# Editing a nanobody against a carboxypeptidase regulatory-like domain

The surface this nanobody covers is a patch of β-strands, bearing leucines and a tryptophan, bordered by loops rich in glycine, proline and acidic residues. It belongs to a carboxypeptidase regulatory-like domain-containing protein from Planctomycetaceae.

Target: MITGRISGWMLCLVVLALGCGASEDEGKLPVVPASGTITVPGMETAGLTLLFLPADTTNTNAWSTVGADGRFDISTYDPGDGAAVGKYKVIISGGEGPLPEDDPRLAKIPAQYKDRDQTSWEIEITSDADSNHFDLSVE

Starting nanobody: QVQLVESGGGLVQAEGSLRLSCLVSGDTFRLYFPGWYRQAPGKQREFVARINPLGETYYADSVRGRFTISKDNSKKTLYLQMGSLQPEDTAVYYCRLSFGDEYWGQGTQVTVSS

Modelled complex:
């Protein structure tokens, strides 16, 4: 394995681009690509954050930032890499992504979709990546 | 169980600099969304900065260009480098971890004198 031994000040900036792999904890779970769409009637959803909260506590949290047209790709360790196989509850959150916490859209979303214990959104990620496409709707 | 301990607050002259630290207990620090918030006397707590697990950073307009958030996953530590400090930056500064649930530190006082 080439570790990319870095000397000099310029190379420290490159290390930031490597995602700090050399100093991070080992123990990454295998992940499977997963994606979907979210619809909130009457609302543009781009920029909202979705949190994927695993039912199995040995699995790792995943998240997504909603893109154009309500599409999202799930991330765990790298952009769009998916999540570990298992079941997840899904919520919308405002305190994690690029949007201001006082974004008026968050106030208009029903509280159940922002609460781990109340959300009706559940998905199951399987080892078959082609089946990992989920459509979420706020009623 | 997650616990957060802030340090690095104090008294500093205007235009000065200060670095805050937040030490986090727990095994999953790198997977949380850590951030800094502050509360000035008589005001509501307000967002200062946050960083996501991929290292992307977000700032309140009032601090952009002057403050830098960073983290060290191996030390389970969140940082806030504060530069060009002004009296209006005087507040109690809190670190926060979020992922569905949220956890807060006890806060550290920053006082900027003229």

All structures and changes in binding described here come from computation, not experiment. Numbering runs sequentially along each chain rather than following an antibody scheme. Each step edits the parent sequence, the best binder so far, and is compared with it.

## 1. L31I/R96N

Binder L31, in CDR1, rests on target T60. In CDR3, R96 hydrogen-bonds to the backbone of target G95 and forms a salt bridge with target E101.

As a result of L31I/R96N, much predicted affinity is lost. No reliable pose emerges. Asparagine is short and neutral, so losing the charge pair is a plausible cause, although isoleucine's branching could also matter.

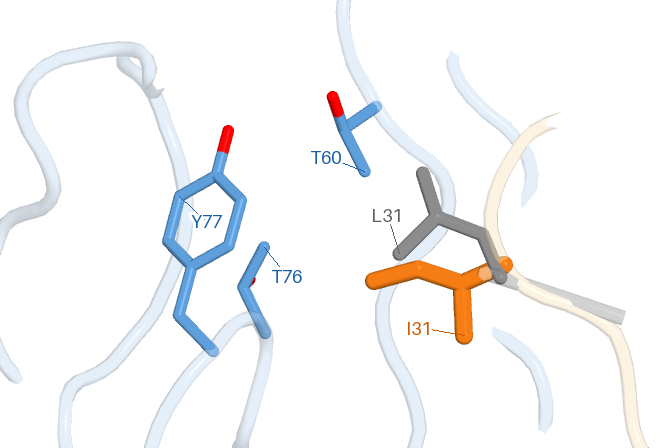
L31I near target T60, T76 and Y77, with the old side chain gray, the new one orange and target residues blue. In every panel, a dashed line is a polar contact in that particular model; the text follows the consensus of the predictions, so the two can differ.

## 2. R50L/L54F/R96K/F99S

In CDR2, R50 hydrogen-bonds to the backbone of target G95, G97 and L99 and pairs with target E101, while L54 lies against target W63, D78 and P79. R96 shares the glutamate, and CDR3's F99 covers target L51, F52, L53, N61 and A62.

With these edits, the binder is predicted to hold the target far less firmly. Its placement becomes uncertain. Serine cannot replace a broad hydrophobic ring, but any of the four edits may contribute.

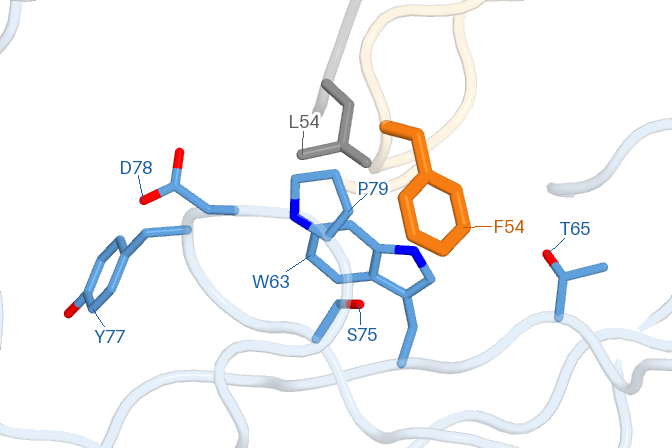
L54F, laid onto the parent's pose, near target W63, D78 and P79.

## 3. R50K/S98D

R50 grips the target's glycine-rich loop, and CDR3's S98 hydrogen-bonds to target E96 in that loop.

The thing to know about R50K/S98D is that it greatly weakens the modelled interaction. No dependable complex forms. Aspartate would put a negative charge beside target E96, so repulsion is a reasonable suspect, though the lysine is not tested alone.

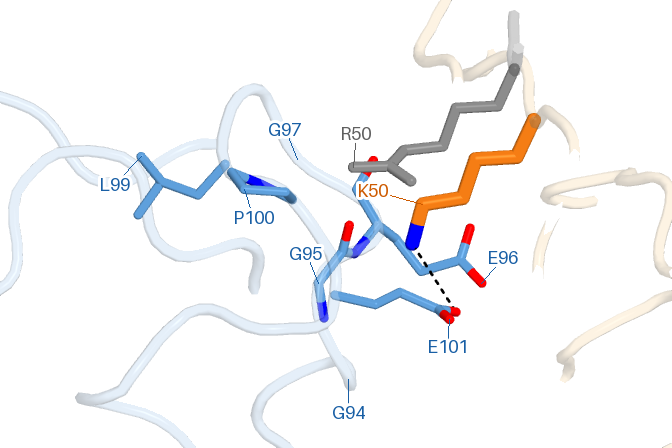
R50K beside target G95, G97, L99 and E101.

## 4. R30K/L31R/R50P/R96V

CDR1's R30 forms a salt bridge with target D25, L31 touches target T60, and R50 and R96 both reach target E101.

When these edits are introduced, the predicted complex is much weaker. The binder has no convincing position. Both positive partners of target E101 disappear together, and proline may distort the strand leading into CDR2.

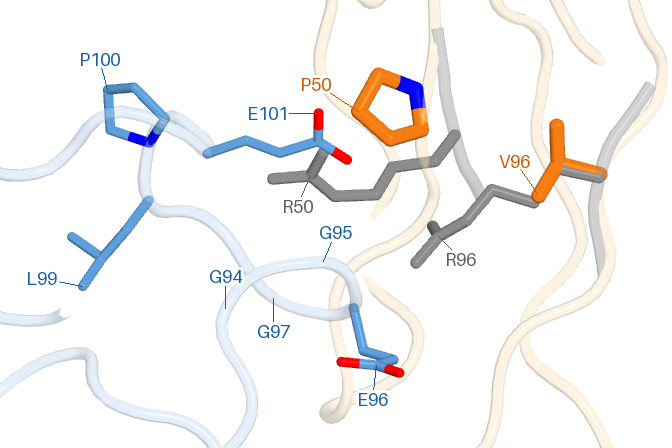
R50P/R96V, laid onto the parent's pose, near target G95, E96 and E101.

## 5. L31F/Y58G

L31 contacts target T60, while Y58, in CDR2, lies against target G97 and P98.

The binder with L31F/Y58G is a far weaker predicted hit than the parent sequence. How it would sit is unresolved. Aromatic rings pack well on glycine and proline, so removing the tyrosine probably costs something, and phenylalanine may also crowd position 31.

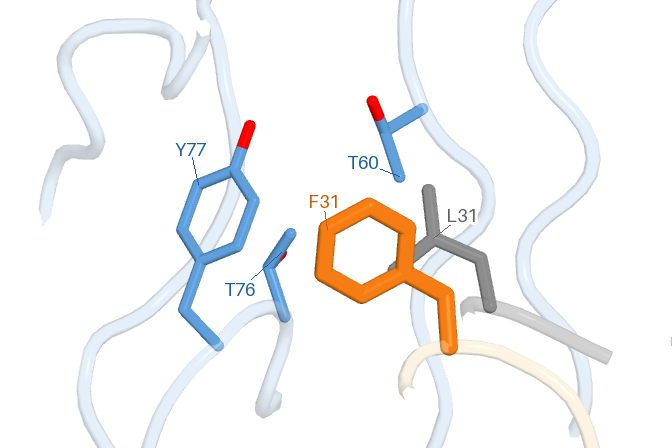
L31F near target T60, T76 and Y77.

## 6. L31S/N52M

L31 sits on target T60, and CDR2's N52 has no consistent partner on the target.

As a result of L31S/N52M, predicted affinity is gained. S31 now touches target N61, and M52 reaches target W63 and G97. A small polar residue may suit the polar loop, while methionine adds flexible nonpolar surface beside the tryptophan. The credit cannot be divided, and both edits enter the parent sequence.

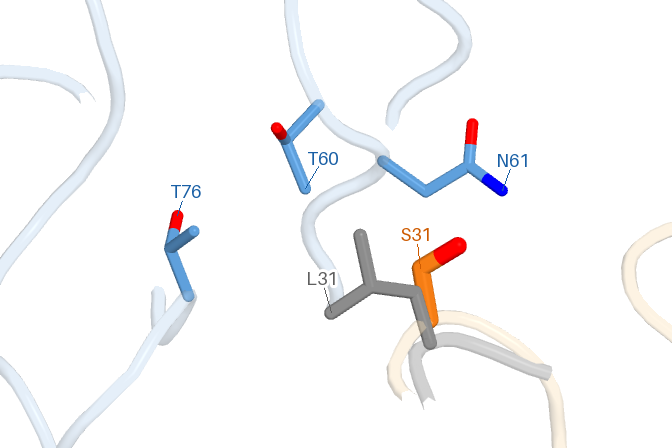
L31S near target T60, N61 and T76.

## 7. F33Y/R50Y/Y58F/F99Q

CDR1's F33 packs against target L51, W63 and E96. R50 holds the glycine-rich loop, and Y58 touches target P98. F99 covers the patch around target L51 and L53, with a backbone hydrogen bond to target R116.

With these edits, the modelled binder holds the target much less firmly. It finds no trustworthy pose. A hydroxyl at 33 and an amide at 99 bring polar groups to a greasy surface, which may be the cost.

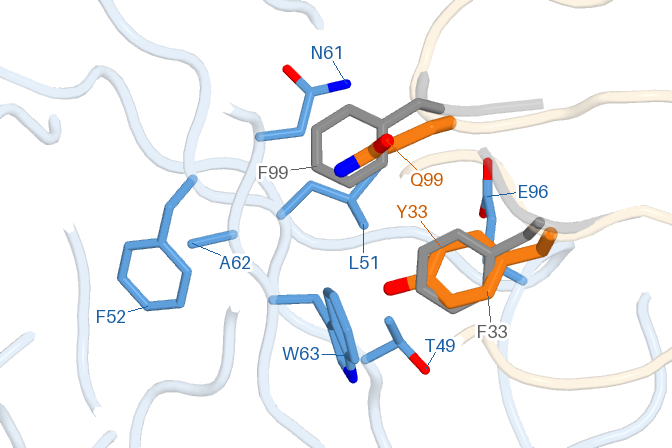
F99Q/F33Y, laid onto the parent's pose, near target L51, F52 and W63.

## 8. F33M/R96K

F33 contacts target L51, W63 and E96, while R96 binds the backbone of target G95 and the charge of target E101.

This pair strengthens the predicted interaction. M33 keeps the same three partners, and K96 keeps the salt bridge without the backbone bond. S31 gains a hydrogen bond to target N61, but F99 loses touch with target F52, A62 and R116. These mixed changes do not clearly explain the gain. Both edits are carried forward.

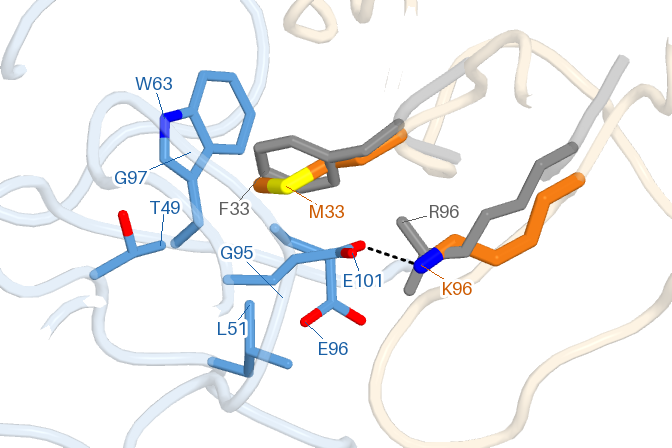
F33M/R96K near target L51, W63, E96 and E101.

## 9. Y58S/G100F

Y58 rests on target G97 and P98, and the backbone of CDR3's G100 hydrogen-bonds to target E96.

When Y58S/G100F is introduced, the computed complex is far weaker. No binding arrangement is credible. Serine gives up the ring's packing, and phenylalanine may lack the room or backbone freedom that glycine enjoys.

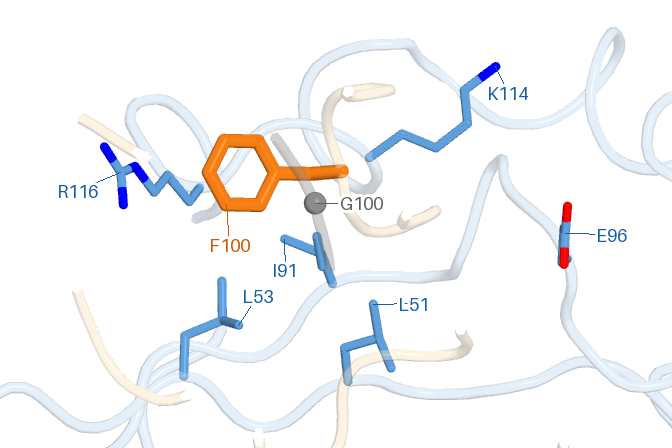
G100F near target L53, I91, E96 and R116.

## 10. M33I/Y58K

M33 spans target L51, W63 and E96, and Y58 covers target G97 and P98.

The binder with M33I/Y58K is a weaker predicted hit than the parent sequence. I33 retains only target E96, and K58 makes no lasting contact. Isoleucine is hydrophobic but seems too short to reach the strands, while lysine offers the loop no flat face.

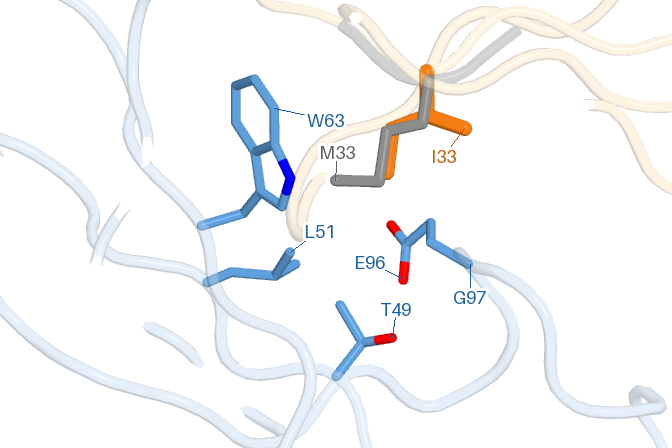
M33I near target L51, W63 and E96.

## 11. T28N/M33F/P34V/R50G

CDR1's T28 and P34 have no regular target contacts. M33 touches target L51, W63 and E96, and R50 still makes its backbone hydrogen bonds and its salt bridge to target E101.

As a result of these edits, the binder gains predicted affinity. The restored F33 keeps methionine's partners and adds target T49 and G97. N28 grazes target T60, while V34 and G50 make no persistent contact. Y58 gains a hydrogen bond to the backbone of target G97, and F99 regains target A62.

R50 is therefore dispensable here despite its many bonds. Removing its bulk may let the target loop settle against the aromatic rings, though no edit is isolated. All four join the parent sequence.

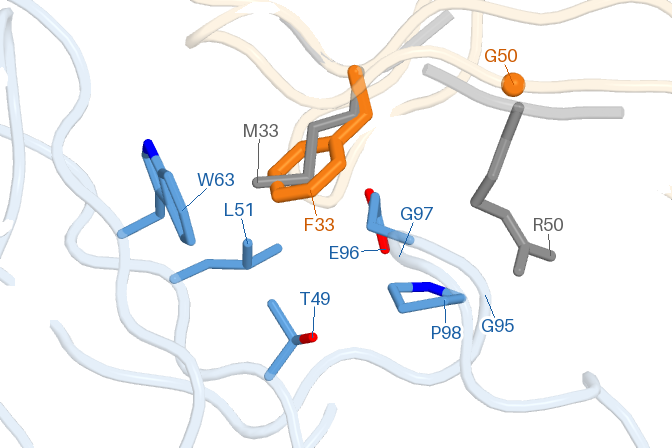
M33F/R50G near target T49, L51, W63 and G97.

## 12. S31Y/F99V

S31 hydrogen-bonds to target N61. F99 packs on target L51, F52, L53, N61, A62 and W63, and its backbone bonds to target E96.

With S31Y/F99V, the binder is expected to hold the target far less firmly. The pose becomes doubtful. Valine probably covers too little of the patch, and tyrosine may be too large for serine's place.

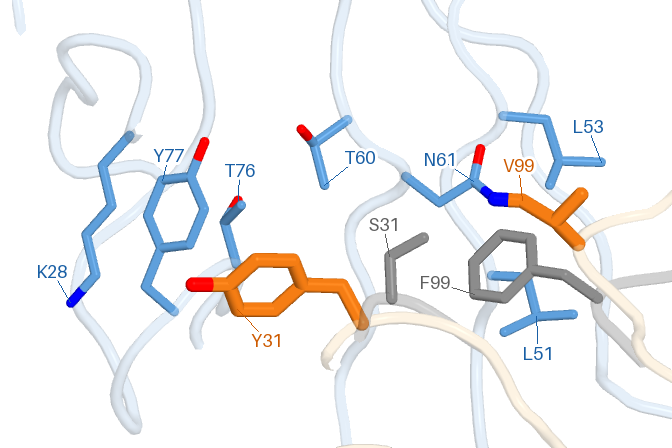
F99V/S31Y near target L51, L53, T60 and N61.

## 13. M52F/F99H

M52 now only brushes target W63, T65 and P98, while F99 lies across the leucine patch.

The pair sharply weakens the predicted interaction. The binder cannot be placed with confidence. Histidine keeps a ring at 99, but a smaller, more polar one that likely suits leucines poorly. A rigid phenylalanine at 52 could also interfere.

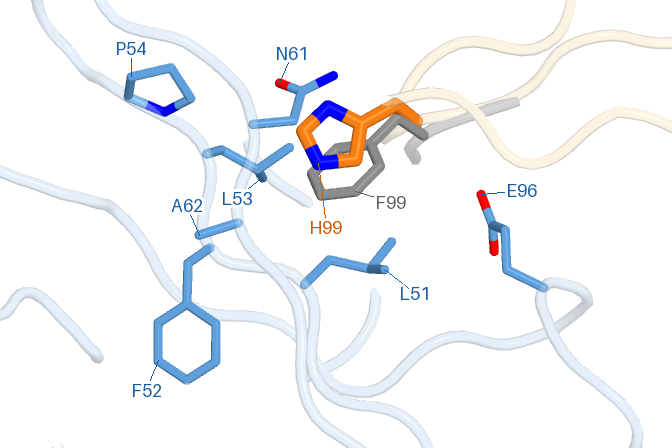
F99H, laid onto the parent's pose, near target L51, F52 and L53.

## 14. F33P/Y58H/S98R/F99W

F33 and F99 cover the target's strands around L51 and W63. Y58 hydrogen-bonds to the backbone of target G97, and S98 to target E96.

When these edits are introduced, the modelled complex is much weaker. No clear docking arrangement remains. All three aromatic contacts change shape at once, and arginine is much bulkier than serine, so the cause cannot be singled out.

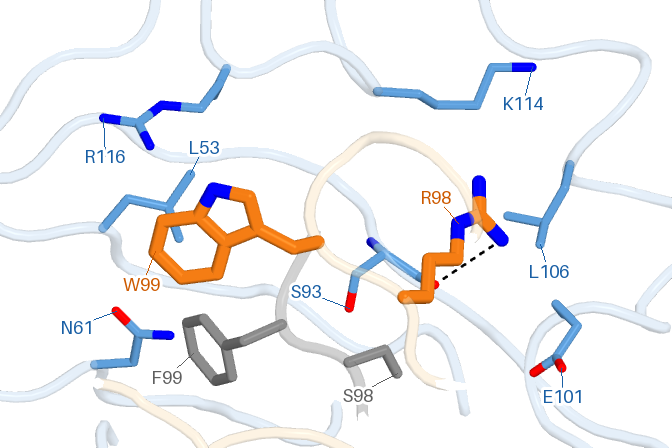
F99W/S98R near target L53, N61 and R116.

## 15. N28T/S31L/M52N/L54F

N28 skims target T60, S31 bonds to target N61, and M52 lightly touches target W63, T65 and P98. L54 packs on target W63, Y77, D78 and P79.

This binder is a far weaker predicted hit than the parent sequence. T28 has no steady partner, L31 touches target T60 and Y77, and N52 meets target W63. F54 adds target S75 and T76 to leucine's contacts. However, the bond to target N61 is gone, R30 loses target T76 and Y77, and F33 loses target T49. The larger side chains may displace CDR1, a reminder that touching more residues need not mean fitting better.

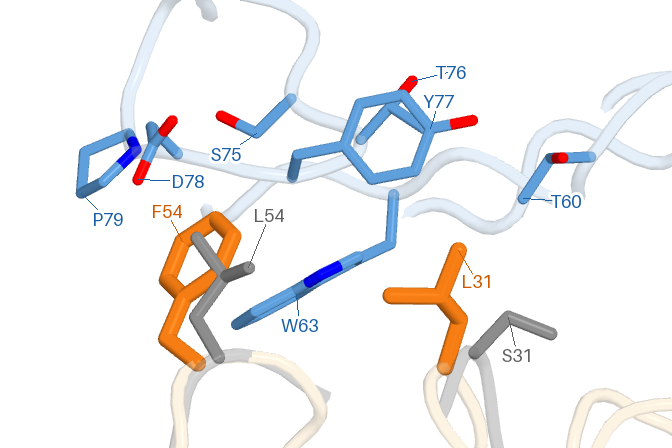
L54F/S31L near target T60, W63, T76 and Y77.

## 16. F33N/Y58R

F33 contacts target T49, L51, W63, E96 and G97, while Y58 lies on target G97 and P98.

As a result of F33N/Y58R, predicted affinity falls steeply. The pose shifts, with N33 touching only target E96 and R58 bonding to that residue's backbone. Binder F47 meets target P98, but binder Y37 loses its hydrogen bond to target E101, L54 leaves target Y77, and R30 comes near the like charge of target K28. The two rings probably help hold the binder in register.

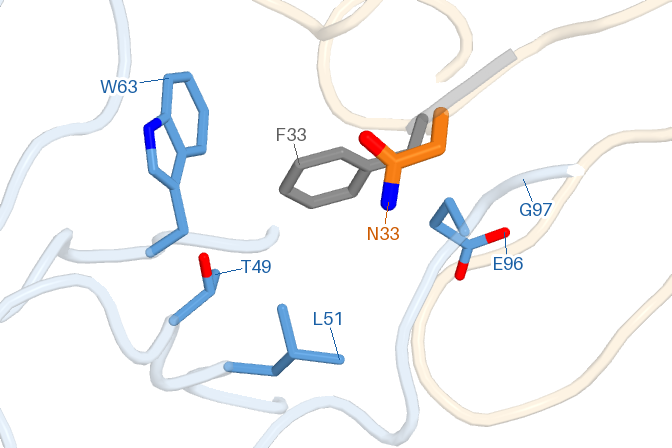
F33N near target L51, W63 and E96.

## 17. L54H/F99R

L54 sits between target W63 and the loop from Y77 to P79, and F99 covers the neighbouring leucine patch.

With L54H/F99R, the binder is predicted to hold the target much less firmly. No pose can be trusted. Both edits make a hydrophobic contact polar, and burying arginine against leucines is likely to be costly.

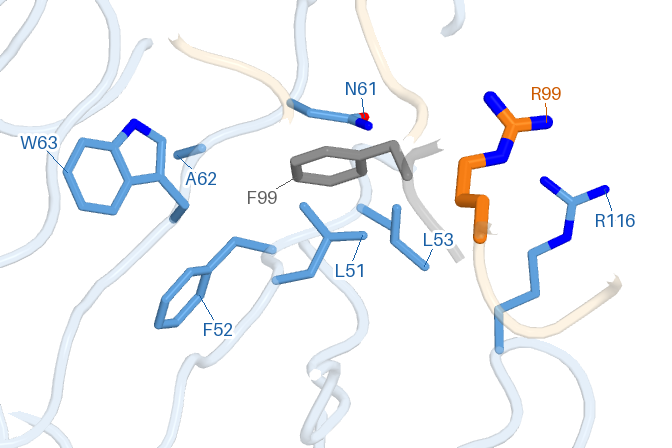
F99R near target L51, L53, W63 and R116.

## What the predictions favor

The best design comes from step 11 and differs from the start by T28N/L31S/P34V/R50G/N52M/R96K. Its predicted binding is far better, and its interface is modelled with confidence.

Final nanobody: QVQLVESGGGLVQAEGSLRLSCLVSGDNFRSYFVGWYRQAPGKQREFVAGIMPLGETYYADSVRGRFTISKDNSKKTLYLQMGSLQPEDTAVYYCKLSFGDEYWGQGTQVTVSS

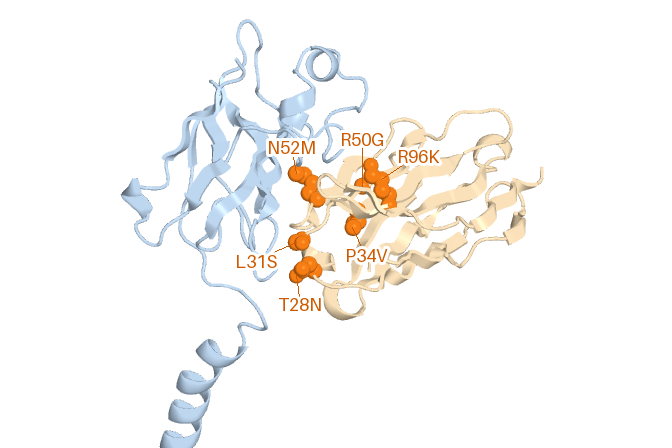
The final complex, with the target pale blue, the binder pale orange and side chains that differ from the start as orange spheres.

The predictions favor a hydrophobic centre over target L51, L53 and W63. That means phenylalanine at binder position 99, phenylalanine or methionine at 33, and P53 and L54 beside the target's tryptophan. Tyrosine at 58 suits target G97 and P98. Every variant that replaces F99 or Y58 fares worse, although each also carries other edits.

Around this centre, the models favor well-placed polar groups. A small serine at binder position 31 bonds to target N61, and R30 to target T60 and T76. Binder S98 and the G100 backbone engage target E96, Y37 bonds to target E101, and binder D101 pairs with target R116. Position 50 can be glycine in this setting.

The changes to avoid, by these predictions, are bulk at 31 or 100, short or polar side chains at 33 and 99, loss of the tyrosine at 58, and probably a negative charge facing target E96.